Interviewer: The target is a helix-turn-helix transcriptional regulator from Synechococcales.

Target sequence: MGETAKPELTAATCITPAEMRVLQELEQGHSNKAIAAALIVSPRTVESHMANLLAKTGCQSRTQLLLWAIGGRSAGDKVLWEGQV

Starting minibinder: SAAIVADGKKTGRILADRTIAALRRNRHSARLRRRTLEHFIYTATQLIRSVRGAINDSDASPGEKEALFRSFLATMRSLANEVLAVYDALNQ

Modelled complex:
Amino acid sequence: MGETAKPELTAATCITPAEMRVLQELEQGHSNKAIAAALIVSPRTVESHMANLLAKTGCQSRTQLLLWAIGGRSAGDKVLWEGQV
Amino acid sequence: SAAIVADGKKTGRILADRTIAALRRNRHSARLRRRTLEHFIYTATQLIRSVRGAINDSDASPGEKEALFRSFLATMRSLANEVLAVYDALNQ
Repeated sequence: MGETAKPELTAATCITPAEMRVLQELEQGHSNKAIAAALIVSPRTVESHMANLLAKTGCQSRTQLLLWAIGGRSAGDKVLWEGQV
Repeated sequence: SAAIVADGKKTGRILADRTIAALRRNRHSARLRRRTLEHFIYTATQLIRSVRGAINDSDASPGEKEALFRSFLATMRSLANEVLAVYDALNQ
């Protein structure tokens, strides 16, 4: 019953450390300006990381990315919610 | 900034629908239903904070920012009520 088994793992493993720091701030509900201030980078840098994250995860917006980050990264949490990959 | 609120409302609906489905999937386990509700509350809180921040960062006037956030919160309250209605029914 396998669909293509690798796309989720490939997307997750391509997230860079800088992008992970942006994700961690996003999970706390921070705006792009607040993220830029917290990470001591320009807002344009945060926008670039956000665009890369959207492309890598397939999310269509930053709020969908927030939902993905909180509920979608852990295999245990994903099985609890939906029971599929 | 109206686009910000529309996006947040769409994401809130997605979260609510997923939560309701998970509550029904776990209808035989009160422990799992409680954890599902807790996850909804936490995630909705983070979504609300994110939308508030995005509105505050926009070019809208203070009065428009308040109206946009109030509109968003009204939708989130309605969605939370839908989730709670299902949760309560399953605990009967």

Designer: All structures here are computed, and every effect on binding is a prediction drawn from them rather than a measurement.

Interviewer: Take R25L. The binder's R25, in helix 1, hydrogen-bonds to the backbone of target W81 and rests against E82. Does the swap improve predicted binding over the starting design?

Designer: No, predicted binding declines, and the candidate has no reliable placement on the target. Leucine cannot make that hydrogen bond, which may matter in this starting interface.

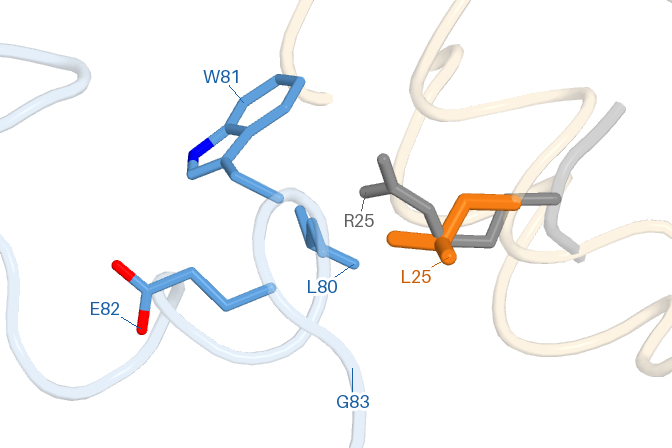
R25L beside target L80, W81, E82 and G83, with the old side chain in gray, the new one in orange and target residues in blue. Here and below, any dashes link polar atoms that lie close in one sampled model; some don't hold up in repeat predictions, and the text doesn't count them.

Interviewer: In binder helix 2, S50 hydrogen-bonds to target R62 and lies against G29, with which it shares a backbone hydrogen bond. Is S50F predicted to be a stronger binder?

Designer: Yes, far stronger, and it becomes the running best. F50 gives up the hydrogen bond to R62, keeps the backbone one, and nestles among target L26, G29, H30, S31, R62, T63 and L66. Binder Q46 also reaches target Q28. The ring probably fills a hollow between loop and helices that serine leaves largely empty.

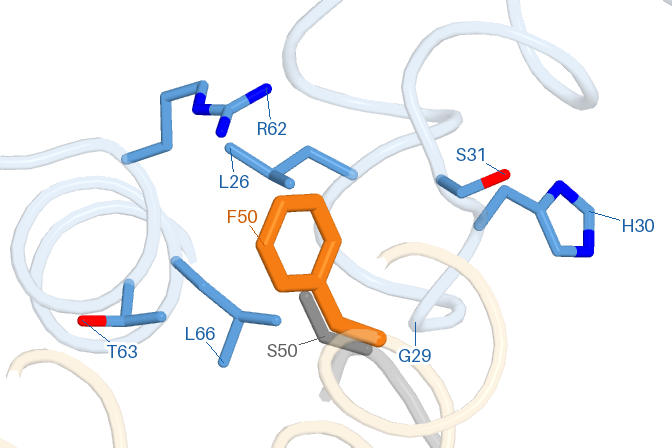
S50F among target L26, G29, H30, S31, R62, T63 and L66.

Interviewer: Binder R35, in helix 2, has no lasting contact with the target. What is the expected outcome of R35E?

Designer: Probably unchanged binding, so R35 stays. Glutamate finds no steady partner either, which may be why reversing the charge matters so little.

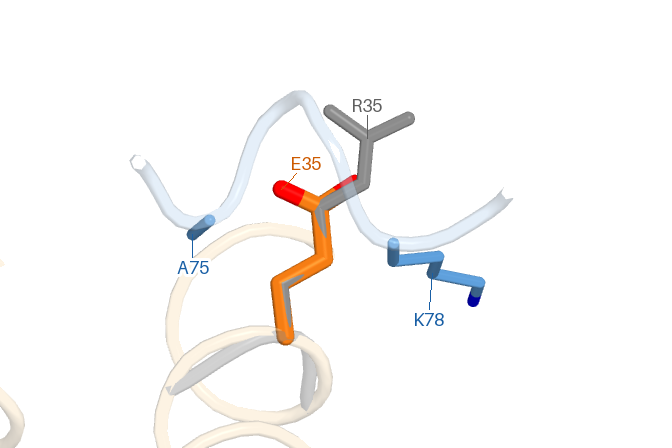
R35E near target A75 and K78, with the old binder laid onto the new pose.

Interviewer: In binder helix 1, T11 hydrogen-bonds to target T63 and touches T63, Q64 and L67. Against the running best, does T11S improve predicted binding?

Designer: No, it declines, and threonine stays. S11 keeps the T63 and L67 contacts and trades packing against Q64 for a hydrogen bond to its backbone. Binder D7 adds a backbone hydrogen bond to T63. Those bonds apparently do not make up for threonine's methyl group, which probably gives a snugger fit.

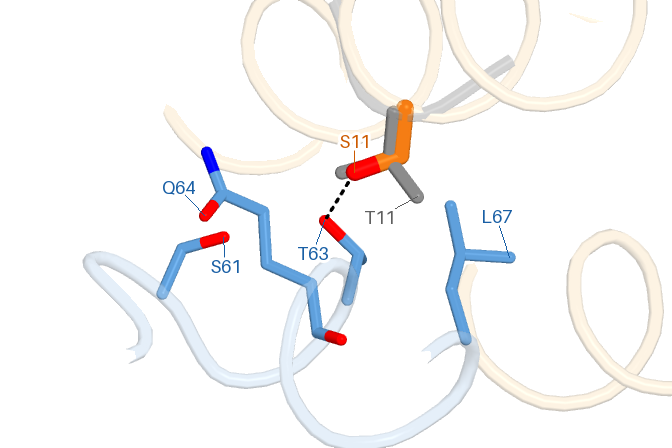
T11S beside target S61, T63, Q64 and L67.

Interviewer: Binder L32, in helix 2, only grazes target V79. Is L32F stronger in the model?

Designer: No, it is predicted to bind about as well, and is not kept. The ring makes no persistent contact, so the added hydrophobic surface seems to go unused.

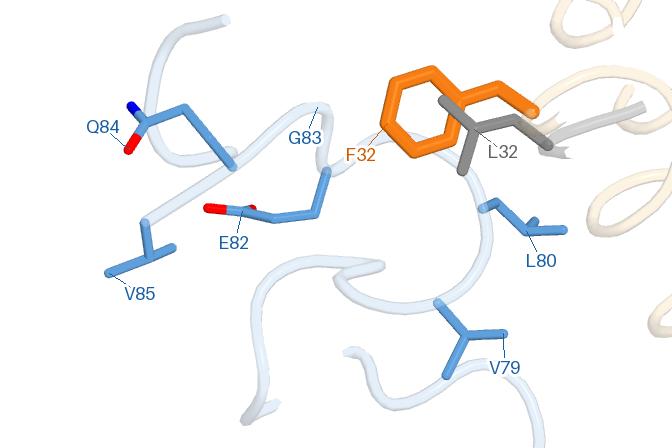
L32F near target V79, L80 and E82 through V85.

Interviewer: Q46, in binder helix 2, lies against target Q28, L66 and I70. What do you expect from Q46R?

Designer: Probably improved binding, making S50F+Q46R the running best. R46 keeps Q28 and I70 and exchanges L66 for G29. Elsewhere, binder A22 and R25 pick up packing against target W81, and binder H39 against L80. No salt bridge appears, so the benefit may come from a long, flexible side chain lying along the surface, or from the wider interface settling.

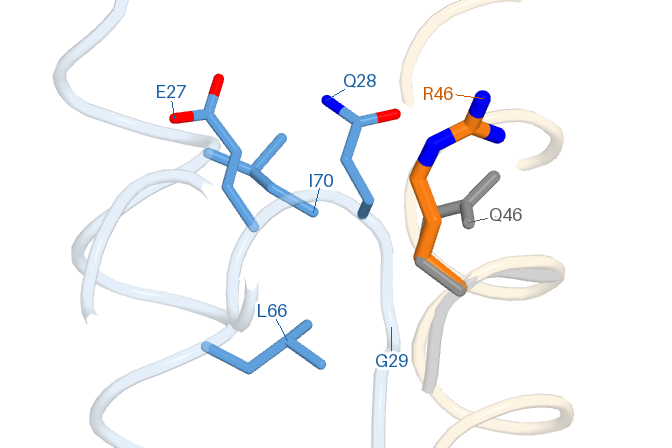
Q46R with target E27, Q28, G29, L66 and I70.

Interviewer: Binder I55, also in helix 2, makes no steady contact with the target. Does I55L improve on the running best's predicted binding?

Designer: No, it is on a par, so isoleucine stays. L55 does not engage the target either. Binder D57 gains a hydrogen bond to the backbone of target K33, with no clear predicted benefit.

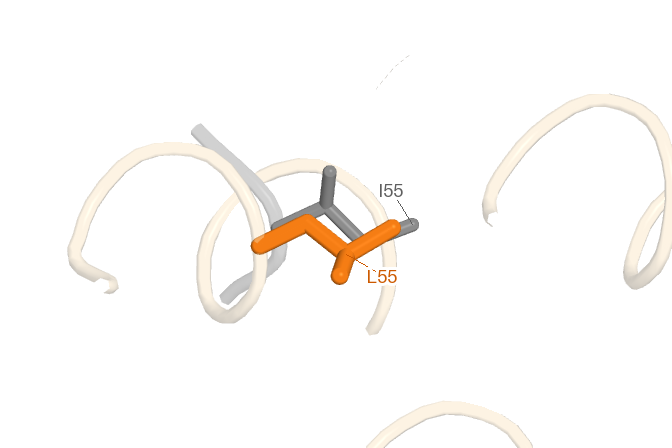
I55L, with no target residue close enough to be drawn.

Interviewer: G53, in binder helix 2, just brushes target S31. Is G53L predicted to bind more strongly?

Designer: No, far more weakly, and it is dropped. The model cannot place this candidate with confidence. The helix probably passes so close to the target's loop here that leucine has no room. A faint contact need not mean empty space.

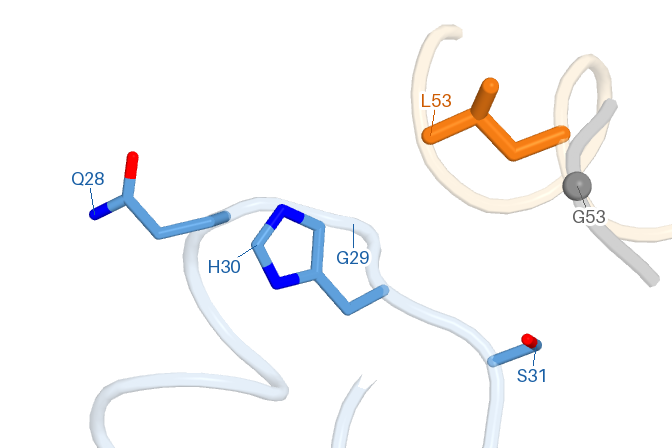
G53L beside target Q28, G29, H30 and S31.

Interviewer: In the running best, binder R25 rests against target W81 and E82. What is the expected outcome of R25Y?

Designer: Probably unchanged binding, and arginine stays. Y25 holds no steady contact, so arginine's contacts seem dispensable here. R25L was tried before F50 and R46 were present, and the improved interface may depend less on this edge. The contacts alone do not settle why the two swaps differ.

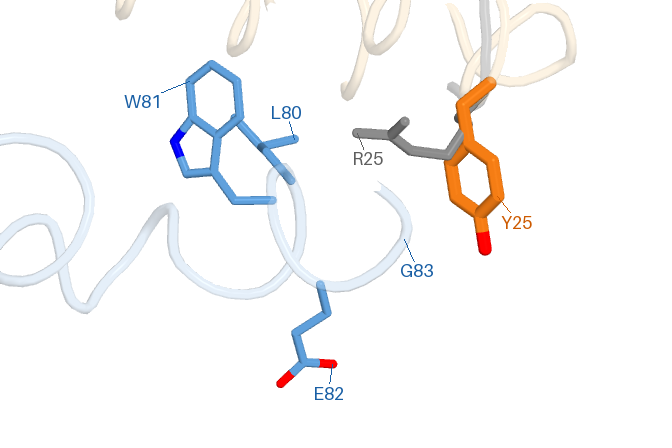
R25Y beside target L80, W81, E82 and G83.

Interviewer: Binder D7, in helix 1, hydrogen-bonds to target S61 and T63 and sits against T63. Does D7E improve predicted binding?

Designer: No, it declines sharply, with no dependable binding geometry, so aspartate stays. The charge is the same, which points to length: an extra methylene probably pushes the carboxylate past the spot where it can meet both hydroxyl groups.

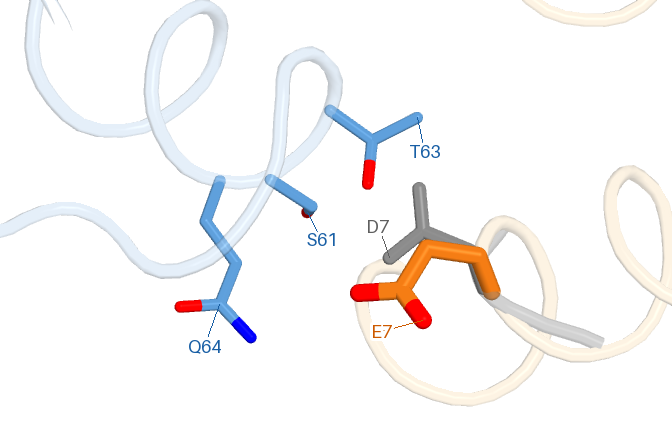
D7E near target S61, T63 and Q64, with the variant laid onto the earlier design's pose.

Interviewer: D57, in binder helix 2, hydrogen-bonds to target S31 and touches K33. Is D57Y a stronger binder in the model?

Designer: No, it is predicted to be much weaker and is set aside. Its position on the target becomes uncertain. A small acid likely suits a hydroxyl partner with a lysine nearby, whereas tyrosine removes the charge and adds bulk.

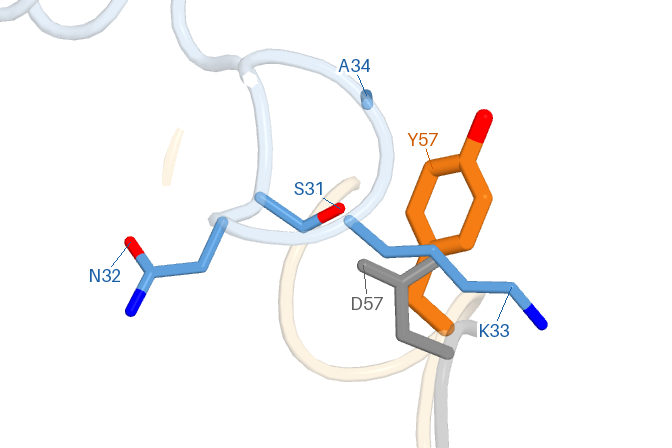
D57Y beside target S31, N32, K33 and A34.

Interviewer: Binder R46 lies along target Q28, G29 and I70. What is expected of R46W?

Designer: Probably greatly diminished binding, so arginine remains. No convincing complex emerges. Glutamine and arginine are both flexible and polar, and both fit here, while tryptophan's broad, rigid ring may be unable to follow the surface.

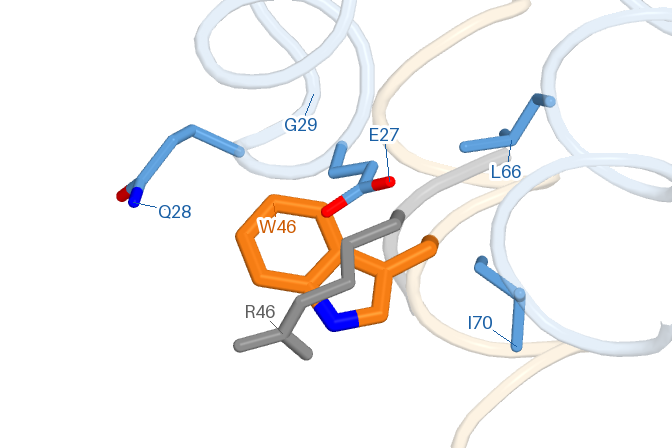
R46W with target E27, Q28, G29, L66 and I70.

Interviewer: L47, in binder helix 2, presses against target T63. Compared with the running best, does L47Y improve predicted binding?

Designer: No, it falls steeply, and leucine stays. The model finds no trustworthy way to dock it. Binder D7, T11 and F50 also gather around T63, so tyrosine probably overcrowds an occupied space.

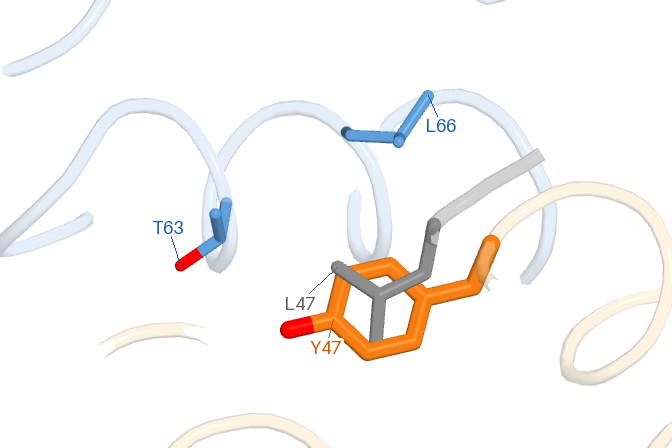
L47Y beside target T63 and L66.

Interviewer: H39, in binder helix 2, touches target L80 and W81. Is H39F predicted to be stronger?

Designer: No, it is expected to bind about as well, and is not carried forward. F39 keeps W81 and exchanges L80 for I70, while binder R25 loses its packing against W81. Either ring seems to suit this hydrophobic patch.

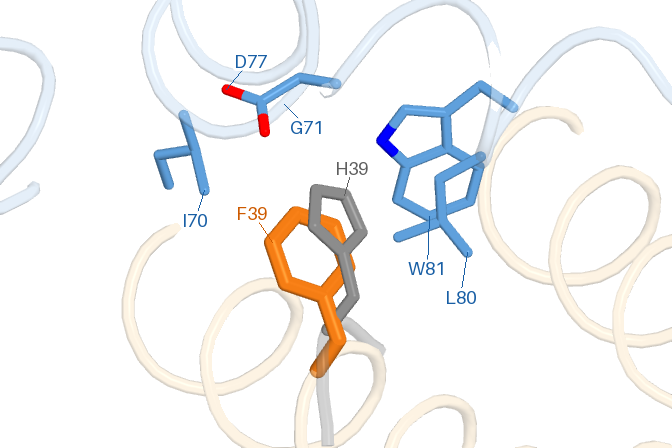
H39F among target I70, G71, D77, L80 and W81.

Interviewer: A54, in binder helix 2, makes only glancing contact with target S31. What is the expected outcome of A54D?

Designer: Probably improved binding, and the swap joins the running best. D54 forms a salt bridge with target R62, although binder R25 loses its packing against W81. The charge pair is the likely reason: R62 lost a hydrogen-bond partner with S50F, and now has a negative one.

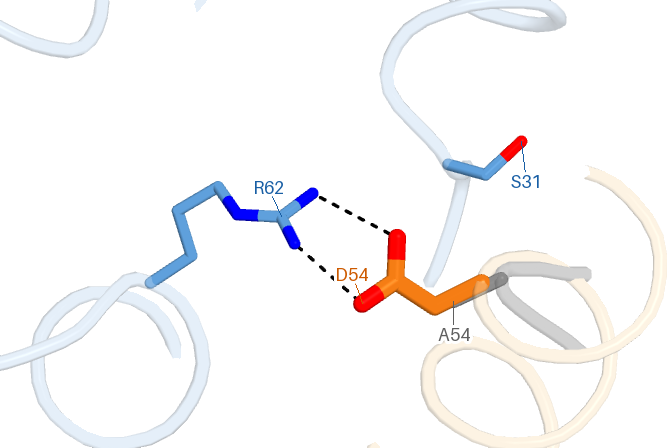
A54D with target S31 and R62.

Interviewer: Y87, in binder helix 3, has no regular contact with the target. Does Y87F improve predicted binding?

Designer: No, it is on a par, and tyrosine stays. F87 also remains off the interface, so removing the hydroxyl presumably changes nothing the target meets.

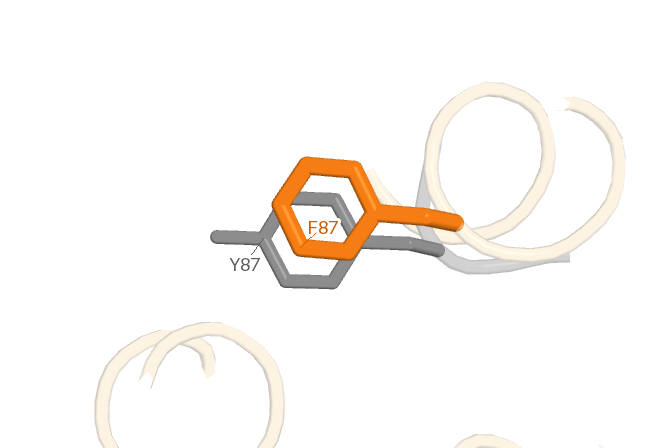
Y87F, with no target residue near enough to be drawn.

Interviewer: Which design comes out best overall?

Designer: S50F+Q46R+A54D. It is predicted to bind far better than the start, with a confidently modelled interface.

Final sequence: SAAIVADGKKTGRILADRTIAALRRNRHSARLRRRTLEHFIYTATRLIRFVRGDINDSDASPGEKEALFRSFLATMRSLANEVLAVYDALNQ

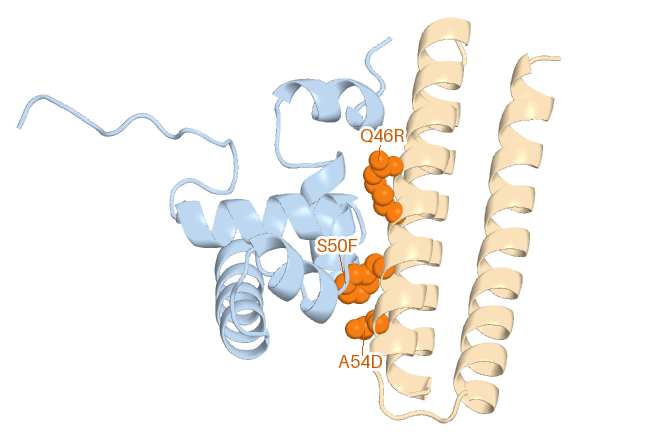
The whole final complex, with the target in pale blue, the binder in pale orange and side chains that differ from the start as orange spheres.

Interviewer: What does this target want from a binder?

Designer: The predictions favor a binder whose helix 2 fits closely along the target's G29 to S31 loop. The largest gain comes from phenylalanine at binder position 50, between that loop and target L26, R62, T63 and L66. Around it, they favor a long, flexible arginine at 46, an aspartate at 54 to pair with target R62, and another at 57 beside target S31 and K33.

Around target T63, the modelled fit looks exacting: the binder does best with a short acid at 7, threonine at 11 and leucine at 47. Binder I14 and L15 cover target L67, and Y42 and T43 cover I70, though those positions are untested. Near target W81, either histidine or phenylalanine serves at binder 39, and arginine remains a reasonable choice at 25.

The predictions argue against bulky replacements at binder 46, 47, 53 and 57, lengthening D7 or trimming T11. The swaps at 32, 35, 55 and 87, where contact is faint or absent, bring no expected gain.